# Designing a minibinder for a ToxN/AbiQ toxin

How can a small protein hold a surface that mixes flexible, positively charged lysines with polar loops and a greasy helical patch? That is the problem posed by this site on a ToxN/AbiQ family toxin from a Bacillales type III toxin-antitoxin system. Every structure and binding effect here is computed, and none is measured.

The target: MKFYRLKNEYVNYLKTFDNKVQDNYNGTRAYIGIVVHIGLYNYFAPLSSYKKSQDKYKKNDTIFKLHSRTNENDKLGLIHINNMIPVLPTELEEIIFANEEEKYSILLQKQYQFILSNEAKINEQAERLYRRVVEKKEIFFVNLSCNFQLLEEKCLLFNKKDENKLHN

The starting binder, four helices in 85 residues: SEEELLQKQFPLADRFSNELYSDALLLLYFGLNAESEKEFEEFEEAFYEVVREEVERSGGENAEEKEKRLSSSGDALFAEMERFR

Here is the predicted structure of the unmutated complex.
């Protein structure tokens, strides 16, 4: 499992259809690949750094809290599973830790080590959330999450049909 | 109703960045489902921490005014949720 940045044009395209798609910060936001065996789509969830407000968040299917493997008080932010989006391989740019600013590279490496130890749990939670949104239509998770099915449809339309214009 | 309260939360999206909006909405949901007064107050406090973070990110010259406006919106929502609990 690796960290990626997403092409800004693609993320902005998805944002025109769904305001739950998080801002890409001009292509600088980091994402993690989620292995969810849901049809033909590869999903990617945005990462955020630690904020004090996150300490109050209860465990639930929308988020996955991160801390260092060796010290659970070393909080590293979270994965926003509810904001995961389908992405074609052409829109991915792998993050190489050595190319990043030193402080950020250290953060990403700590996050990565924790994520690797929890890969199965993270993927299982993402699949469960997808079902709660798409199949069960639970109002809380629907309101907090991206519209996964709509974005899957729009993902297919992005690939090479109209490079300069968007159609419904 | 729970749906009516959730609908009142959507206008907040214009006032937060998308990331901080998700955090704010999650905290409002936790408050709505709090099992005790202490737990409710803890989620309310966390919501105002998110407001402060948004103001620090985007406030500029009008930071104090923006904080008051966002906090007043939160006050109204949490007071209404307390009545429904």
């Amino acid at each position: 499992m690796k960290f990626y940045r997403l092409k800004n044009e693609y993320v902005n395209y998805l944002k025109t259809f769904d305001n739950k798609v998080q801002d890409n910060y001009n292509g600088t936001r980091a994402y993690i690949g989620i292995v969810v065996h849901i049809g033909l789509y590869n999903y990617f969830a945005p990462l955020s750094s630690y904020k004090k407000s996150q300490d109050k968040y209860k465990k639930n299917d929308t988020i996955f809290k991160l801390h260092s493997r060796t010290n659970e008080n070393d909080k590293l932010g979270l994965i926003h599973i509810n904001n995961m989006i389908p992405v074609l391989p052409t829109e991915l740019e792998e993050i190489i830790f050595a190319n990043e600013e030193e402080k950020y590279s250290i953060l990403l490496q700590k996050q990565y080590q924790f994520i690797l130890s929890n890969e199965a749990k993270i993927n299982e939670q993402a699949e469960r959330l997808y079902r709660r949104v798409v199949e069960k239509k639970e109002i809380f998770f629907v309101n907090l999450s991206c519209n996964f099915q709509l974005l899957e449809e729009k993902c297919l339309l992005f690939n090479k049909k109209d490079e300069n214009k968007l159609h419904n | 109703s729970e749906e009516e309260l959730l609908q009142k939360q959507f206008p907040l999206a214009d006032r937060f960045s998308n990331e901080l909006y998700s955090d704010a909405l999650l905290l409002l949901y936790f408050g709505l489902n709090a099992e005790s007064e202490k737990e409710f107050e803890e989620f309310e406090e966390a919501f105002y921490e998110v407001v402060r973070e948004e103001v620090e990110r985007s406030g500029g010259e009008n930071a104090e005014e923006k904080e008051k406006r966002l906090s007043s919106s939160g006050d109204a929502l949490f007071a209404e949720m307390e009545r429904f609990r």

Each variant is made from the working design, the best so far, and compared with it.

## The binder's loop and the start of helix 2

What is the net effect of Y to R at position 21 together with F to R at position 84? A large predicted gain. The binder's Y21 only grazes the target's K20, whereas R21 lies against it despite their like charges and hydrogen-bonds to both the side chain and backbone of the target's N143. Position 84, in helix 4, has no lasting contact either way. R21 is the likelier cause, but neither substitution is tested alone. Both enter the working design.

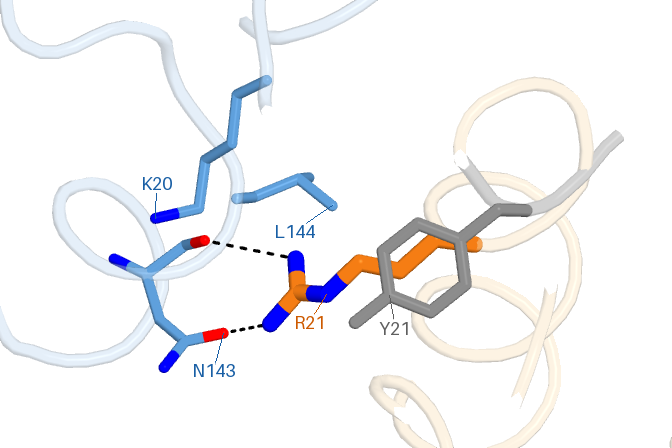
Y to R at position 21 near the target's K20, N143 and L144, with the old side chain gray, the new one orange and target residues blue. Each close-up shows one of several predicted models, with close polar atoms joined by dashes; some don't hold up in repeat predictions, and the text doesn't count them.

Is N to Q at position 18 a gain or a loss? Seemingly a large loss, as modelled. In the binder's loop, N18 hydrogen-bonds to the backbone of the target's N19 and, through its own backbone, to the target's Q22. The longer Q18 bonds only to N19, and the binder shifts on the target. N18 stays.

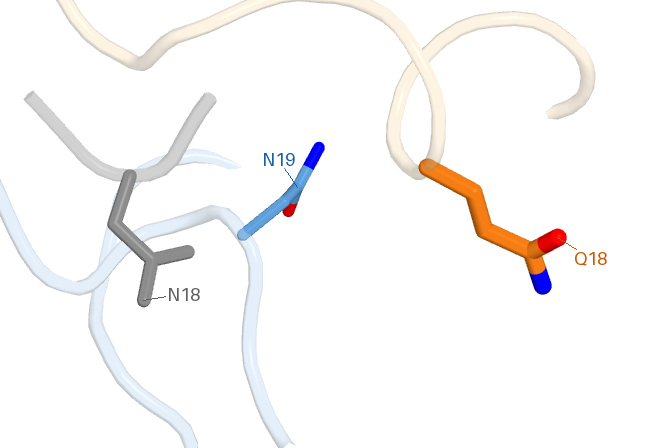
N to Q at position 18 near the target's N19, with the old binder overlaid on the new pose.

## The face around the target's K51, Y57 and K58

Would Y in place of D at position 23 tighten or loosen the grip? Loosen it greatly, by prediction. On helix 2, D23 forms a salt bridge with the target's K51, and both hydrogen-bonds to and rests against the target's Y57. The variant has no reliable placement, plausibly because a bulky, neutral ring cannot replace a compact acid.

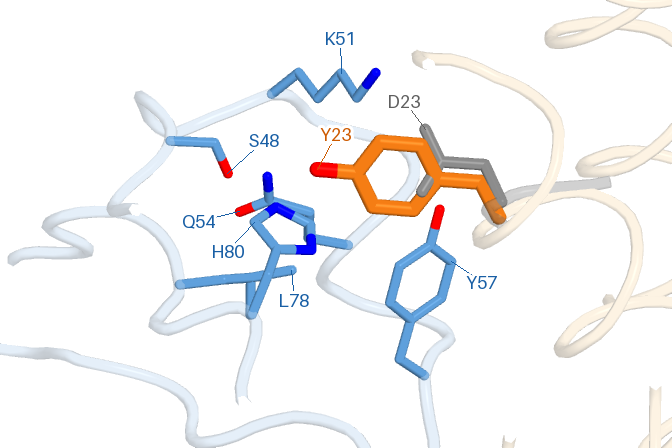
D to Y at position 23, overlaid on the earlier pose near the target's K51, Q54, Y57 and H80.

What should we expect from E to V at position 39? Binding is likely much impaired. E39, on helix 3, pairs with the target's K58, which a short, uncharged valine cannot do. This variant also lacks a dependable pose, suggesting that the salt bridge helps position the binder.

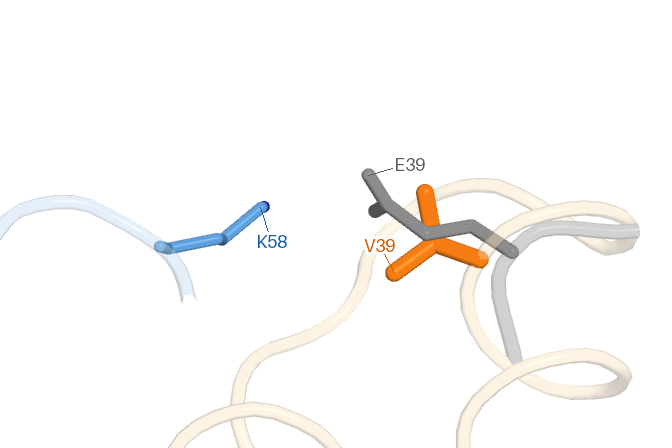
E to V at position 39, overlaid on the earlier pose near the target's K58.

And F to L at position 43? It sharply impairs predicted binding. The F43 ring on helix 3 lies against the target's K56 and K58, while leucine reaches only K56. Lysines have long hydrocarbon stems, which a flat ring probably covers better. New contacts form elsewhere, but the binder's R21 loses a hydrogen bond to N143.

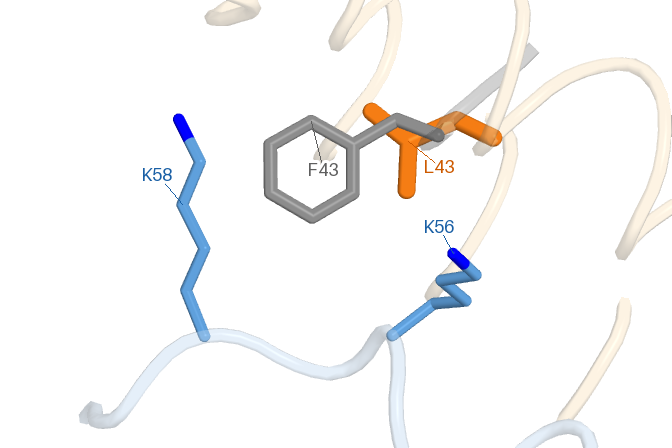
F to L at position 43 near the target's K56 and K58.

What is the net effect of L to F at position 20 with F to Y at position 30, both on helix 2? A large computed loss. L20 brushes the target's K51, and F20 holds no contact. Y30 keeps the packing of F30 against the target's Y57 and K58, adding hydrogen bonds to N60 and the K58 backbone. Yet the pose moves, and the binder's F10 leaves the target's I139 and N143. Either substitution could be responsible, and neither is kept.

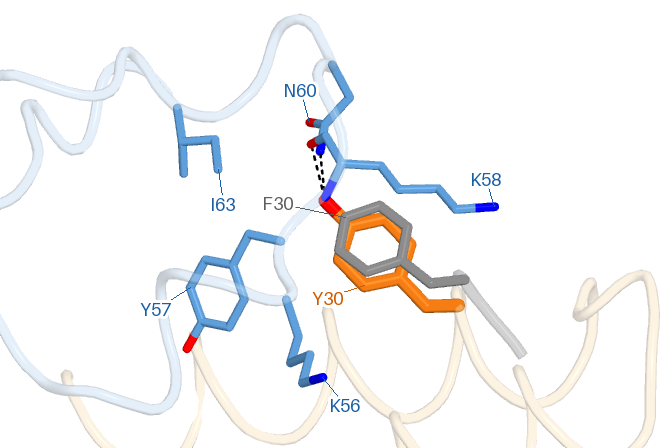
F to Y at position 30 near the target's K56, Y57, K58 and N60.

## Helix 3, the loop and the contact with K51

Is E to R at binder position 56 a gain or a loss? Seemingly a gain, in the prediction. Neither side chain at this helix 3 position touches the target steadily. Elsewhere, the binder's F10 picks up the target's F140, and its E53 loses a salt bridge to K51. The contacts offer no clear explanation, but R56 joins the working design.

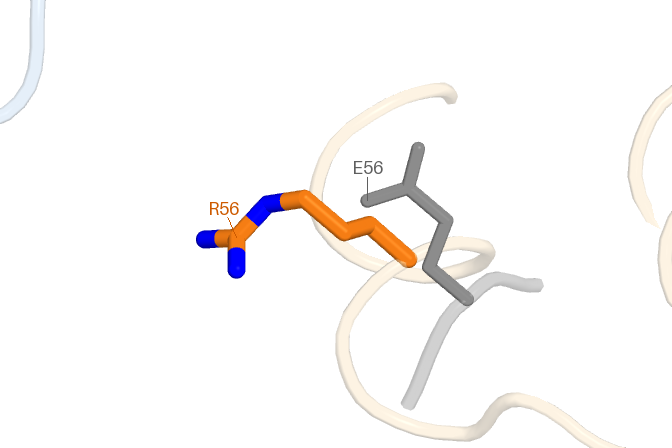
E to R at binder position 56, with no target residue near enough to draw.

With R56 present, would N to Q at position 18 tighten or loosen the grip? Loosen it greatly, the prediction says. Q18 again keeps a bond to the target's N19 but loses Q22, and the binder shifts, pulling its F10 off the target's F140. The extra methylene may make the loop harder to seat.

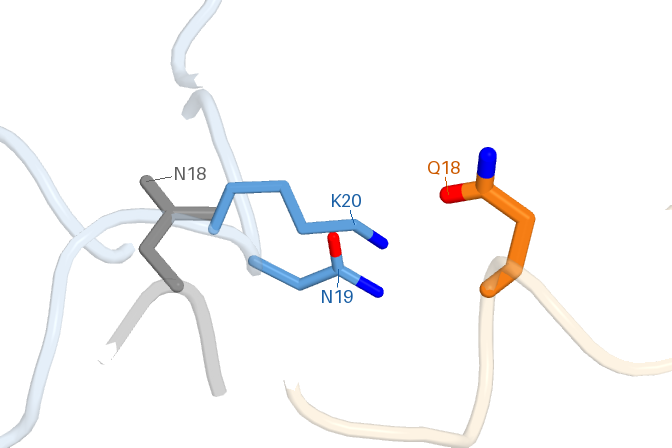
N to Q at position 18 near the target's N19 and K20, with the old binder overlaid on the new pose.

What should we expect from D to E at position 23? Binding is likely impaired, though less than with tyrosine. E23 retains the contacts with the target's K51 and Y57 and adds a hydrogen bond to its S53, while the binder's S22 loses one to the target's N82. The two replacements suggest that both charge and short reach matter, so D23 stays.

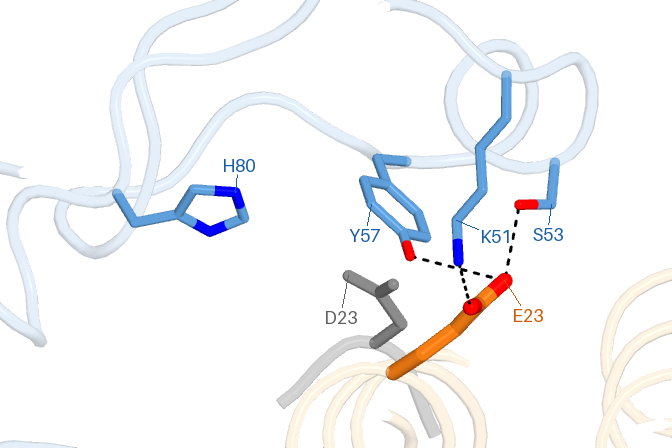
D to E at position 23 near the target's K51, S53, Y57 and H80.

## Helix 1, the aromatic contacts and the loop

How about L to E at position 6 with F to M at position 30? The pair severely impairs predicted binding. On helix 1, L6 lightly touches the target's I139 and F140, whereas E6 grazes only I139. M30 still meets the target's Y57 and K58, but the binder's R21 loses a hydrogen bond to N143. A charge beside a greasy patch could be costly, as could losing a rigid ring; this variant cannot separate the two.

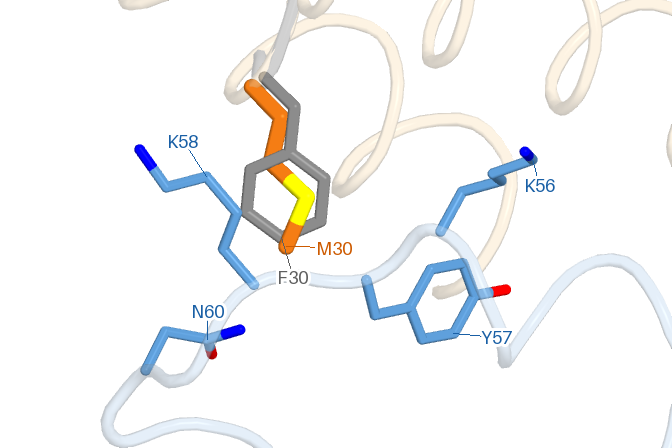
F to M at position 30 near the target's K56, Y57, K58 and N60.

What is the net effect of Q to M at position 9? A predicted gain. Neither residue at this helix 1 position keeps a target contact, and nothing changes elsewhere in the interface, so contacts do not explain it. M9 is carried forward.

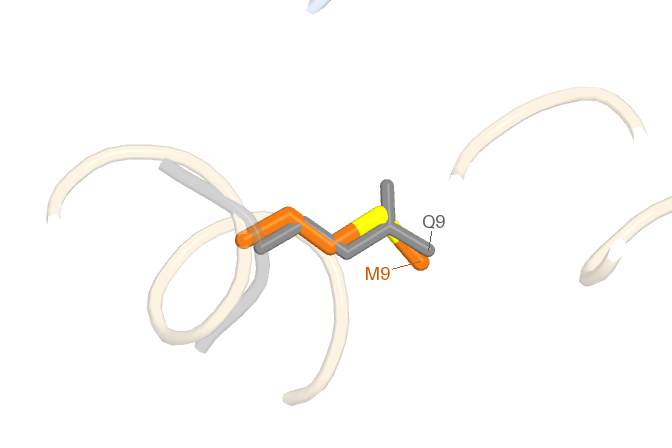
Q to M at position 9, with no target residue near enough to draw.

Is Y to L at position 29 a gain or a loss? Seemingly a large loss, as computed. Both side chains, on helix 2, rest against the target's F140. Perhaps ring against ring fits better than leucine can, although the contacts alone show no difference. Y29 stays.

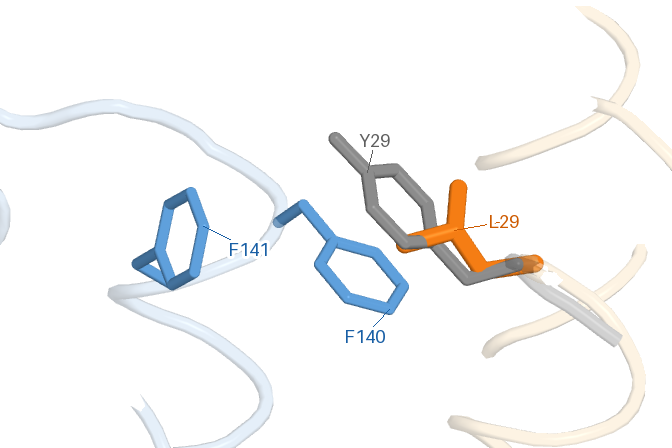
Y to L at position 29 near the target's F140 and F141.

Would N to Q at position 18, together with K to E at position 38, tighten or loosen the grip? Neither, by prediction. Q18 again loses the target's Q22, but now bonds to the backbones of its N19 and V21. Position 38, on helix 3, has no stable contact before or after. Glutamine's cost evidently depends on context, though E38 cannot be credited, since M9 is also new since Q18 was last tried. The working design is unchanged.

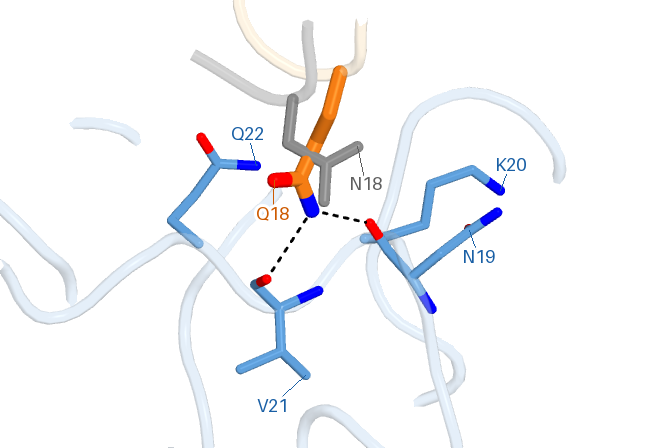
N to Q at position 18 near the target's N19, K20, V21 and Q22.

What should we expect from N to H at position 18 with Y to L at position 29? Binding is likely much impaired. N18's bonds to the target's N19 and Q22 and Y29's contact with F140 give way to no trustworthy pose. L29 alone already carries a large predicted cost, so histidine's share is unknown.

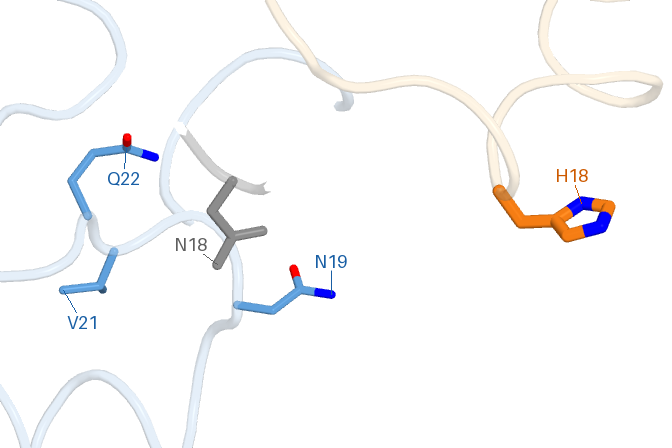
N to H at position 18, overlaid on the earlier pose near the target's N19, V21 and Q22.

And F to W at position 43? It impairs predicted binding, though less than leucine does. W43 keeps the target's K56 and K58 and also reaches its Y57, while the binder's S22 loses its bond to N82. Alongside the leucine result, this suggests a spot suited to a ring of phenylalanine's size.

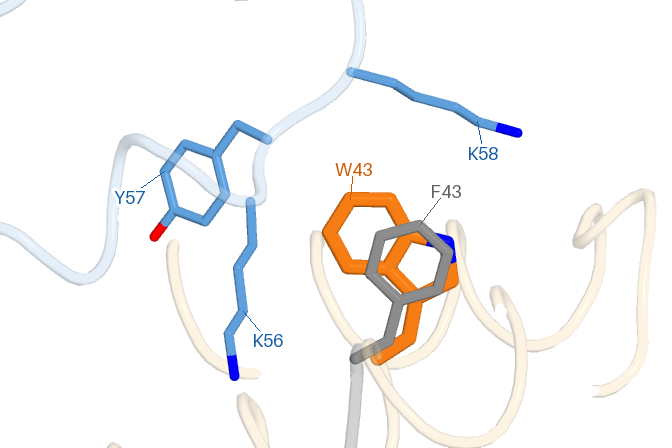
F to W at position 43 near the target's K56, Y57 and K58.

## The whole interface

The best design overall carries M9, R21, R56 and R84. Its modelled interface is confident, and it is predicted to bind far better than the starting design.

Its sequence: SEEELLQKMFPLADRFSNELRSDALLLLYFGLNAESEKEFEEFEEAFYEVVREEVRRSGGENAEEKEKRLSSSGDALFAEMERRR

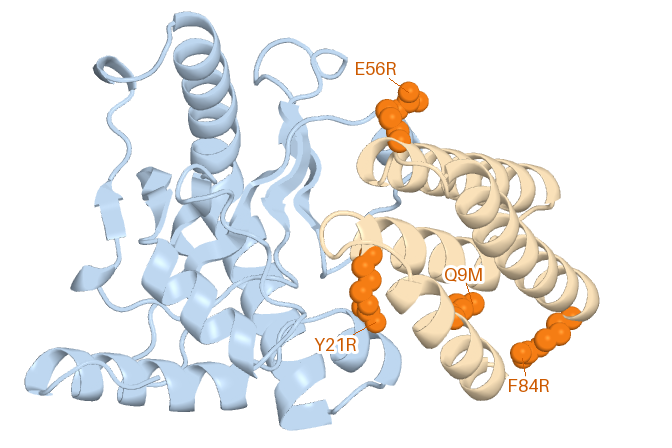
The final complex, with the target pale blue, the binder pale orange and side chains that differ from the start as orange spheres.

So what does this target want? On its lysine-rich face, the predictions favor a short acid at binder position 23 for K51 and Y57, glutamate at 39 for K58, and phenylalanine at 43 across K56 and K58. The binder's F30 also covers Y57 and K58, though it is never changed alone.

At the target's helical patch, they favor tyrosine at binder position 29 against F140, with the binder's L6, F10, L25 and L26 supplying further nonpolar cover. The binder's R21 bonds to the target's N143, and asparagine is the safest choice at 18 for the target's N19 and Q22. M9 and R56 are favored without lasting contacts of their own.

The predictions argue against removing the acids at 23 and 39, trading the rings at 29 and 43 for leucine, or enlarging 23 and 43 just to add a contact.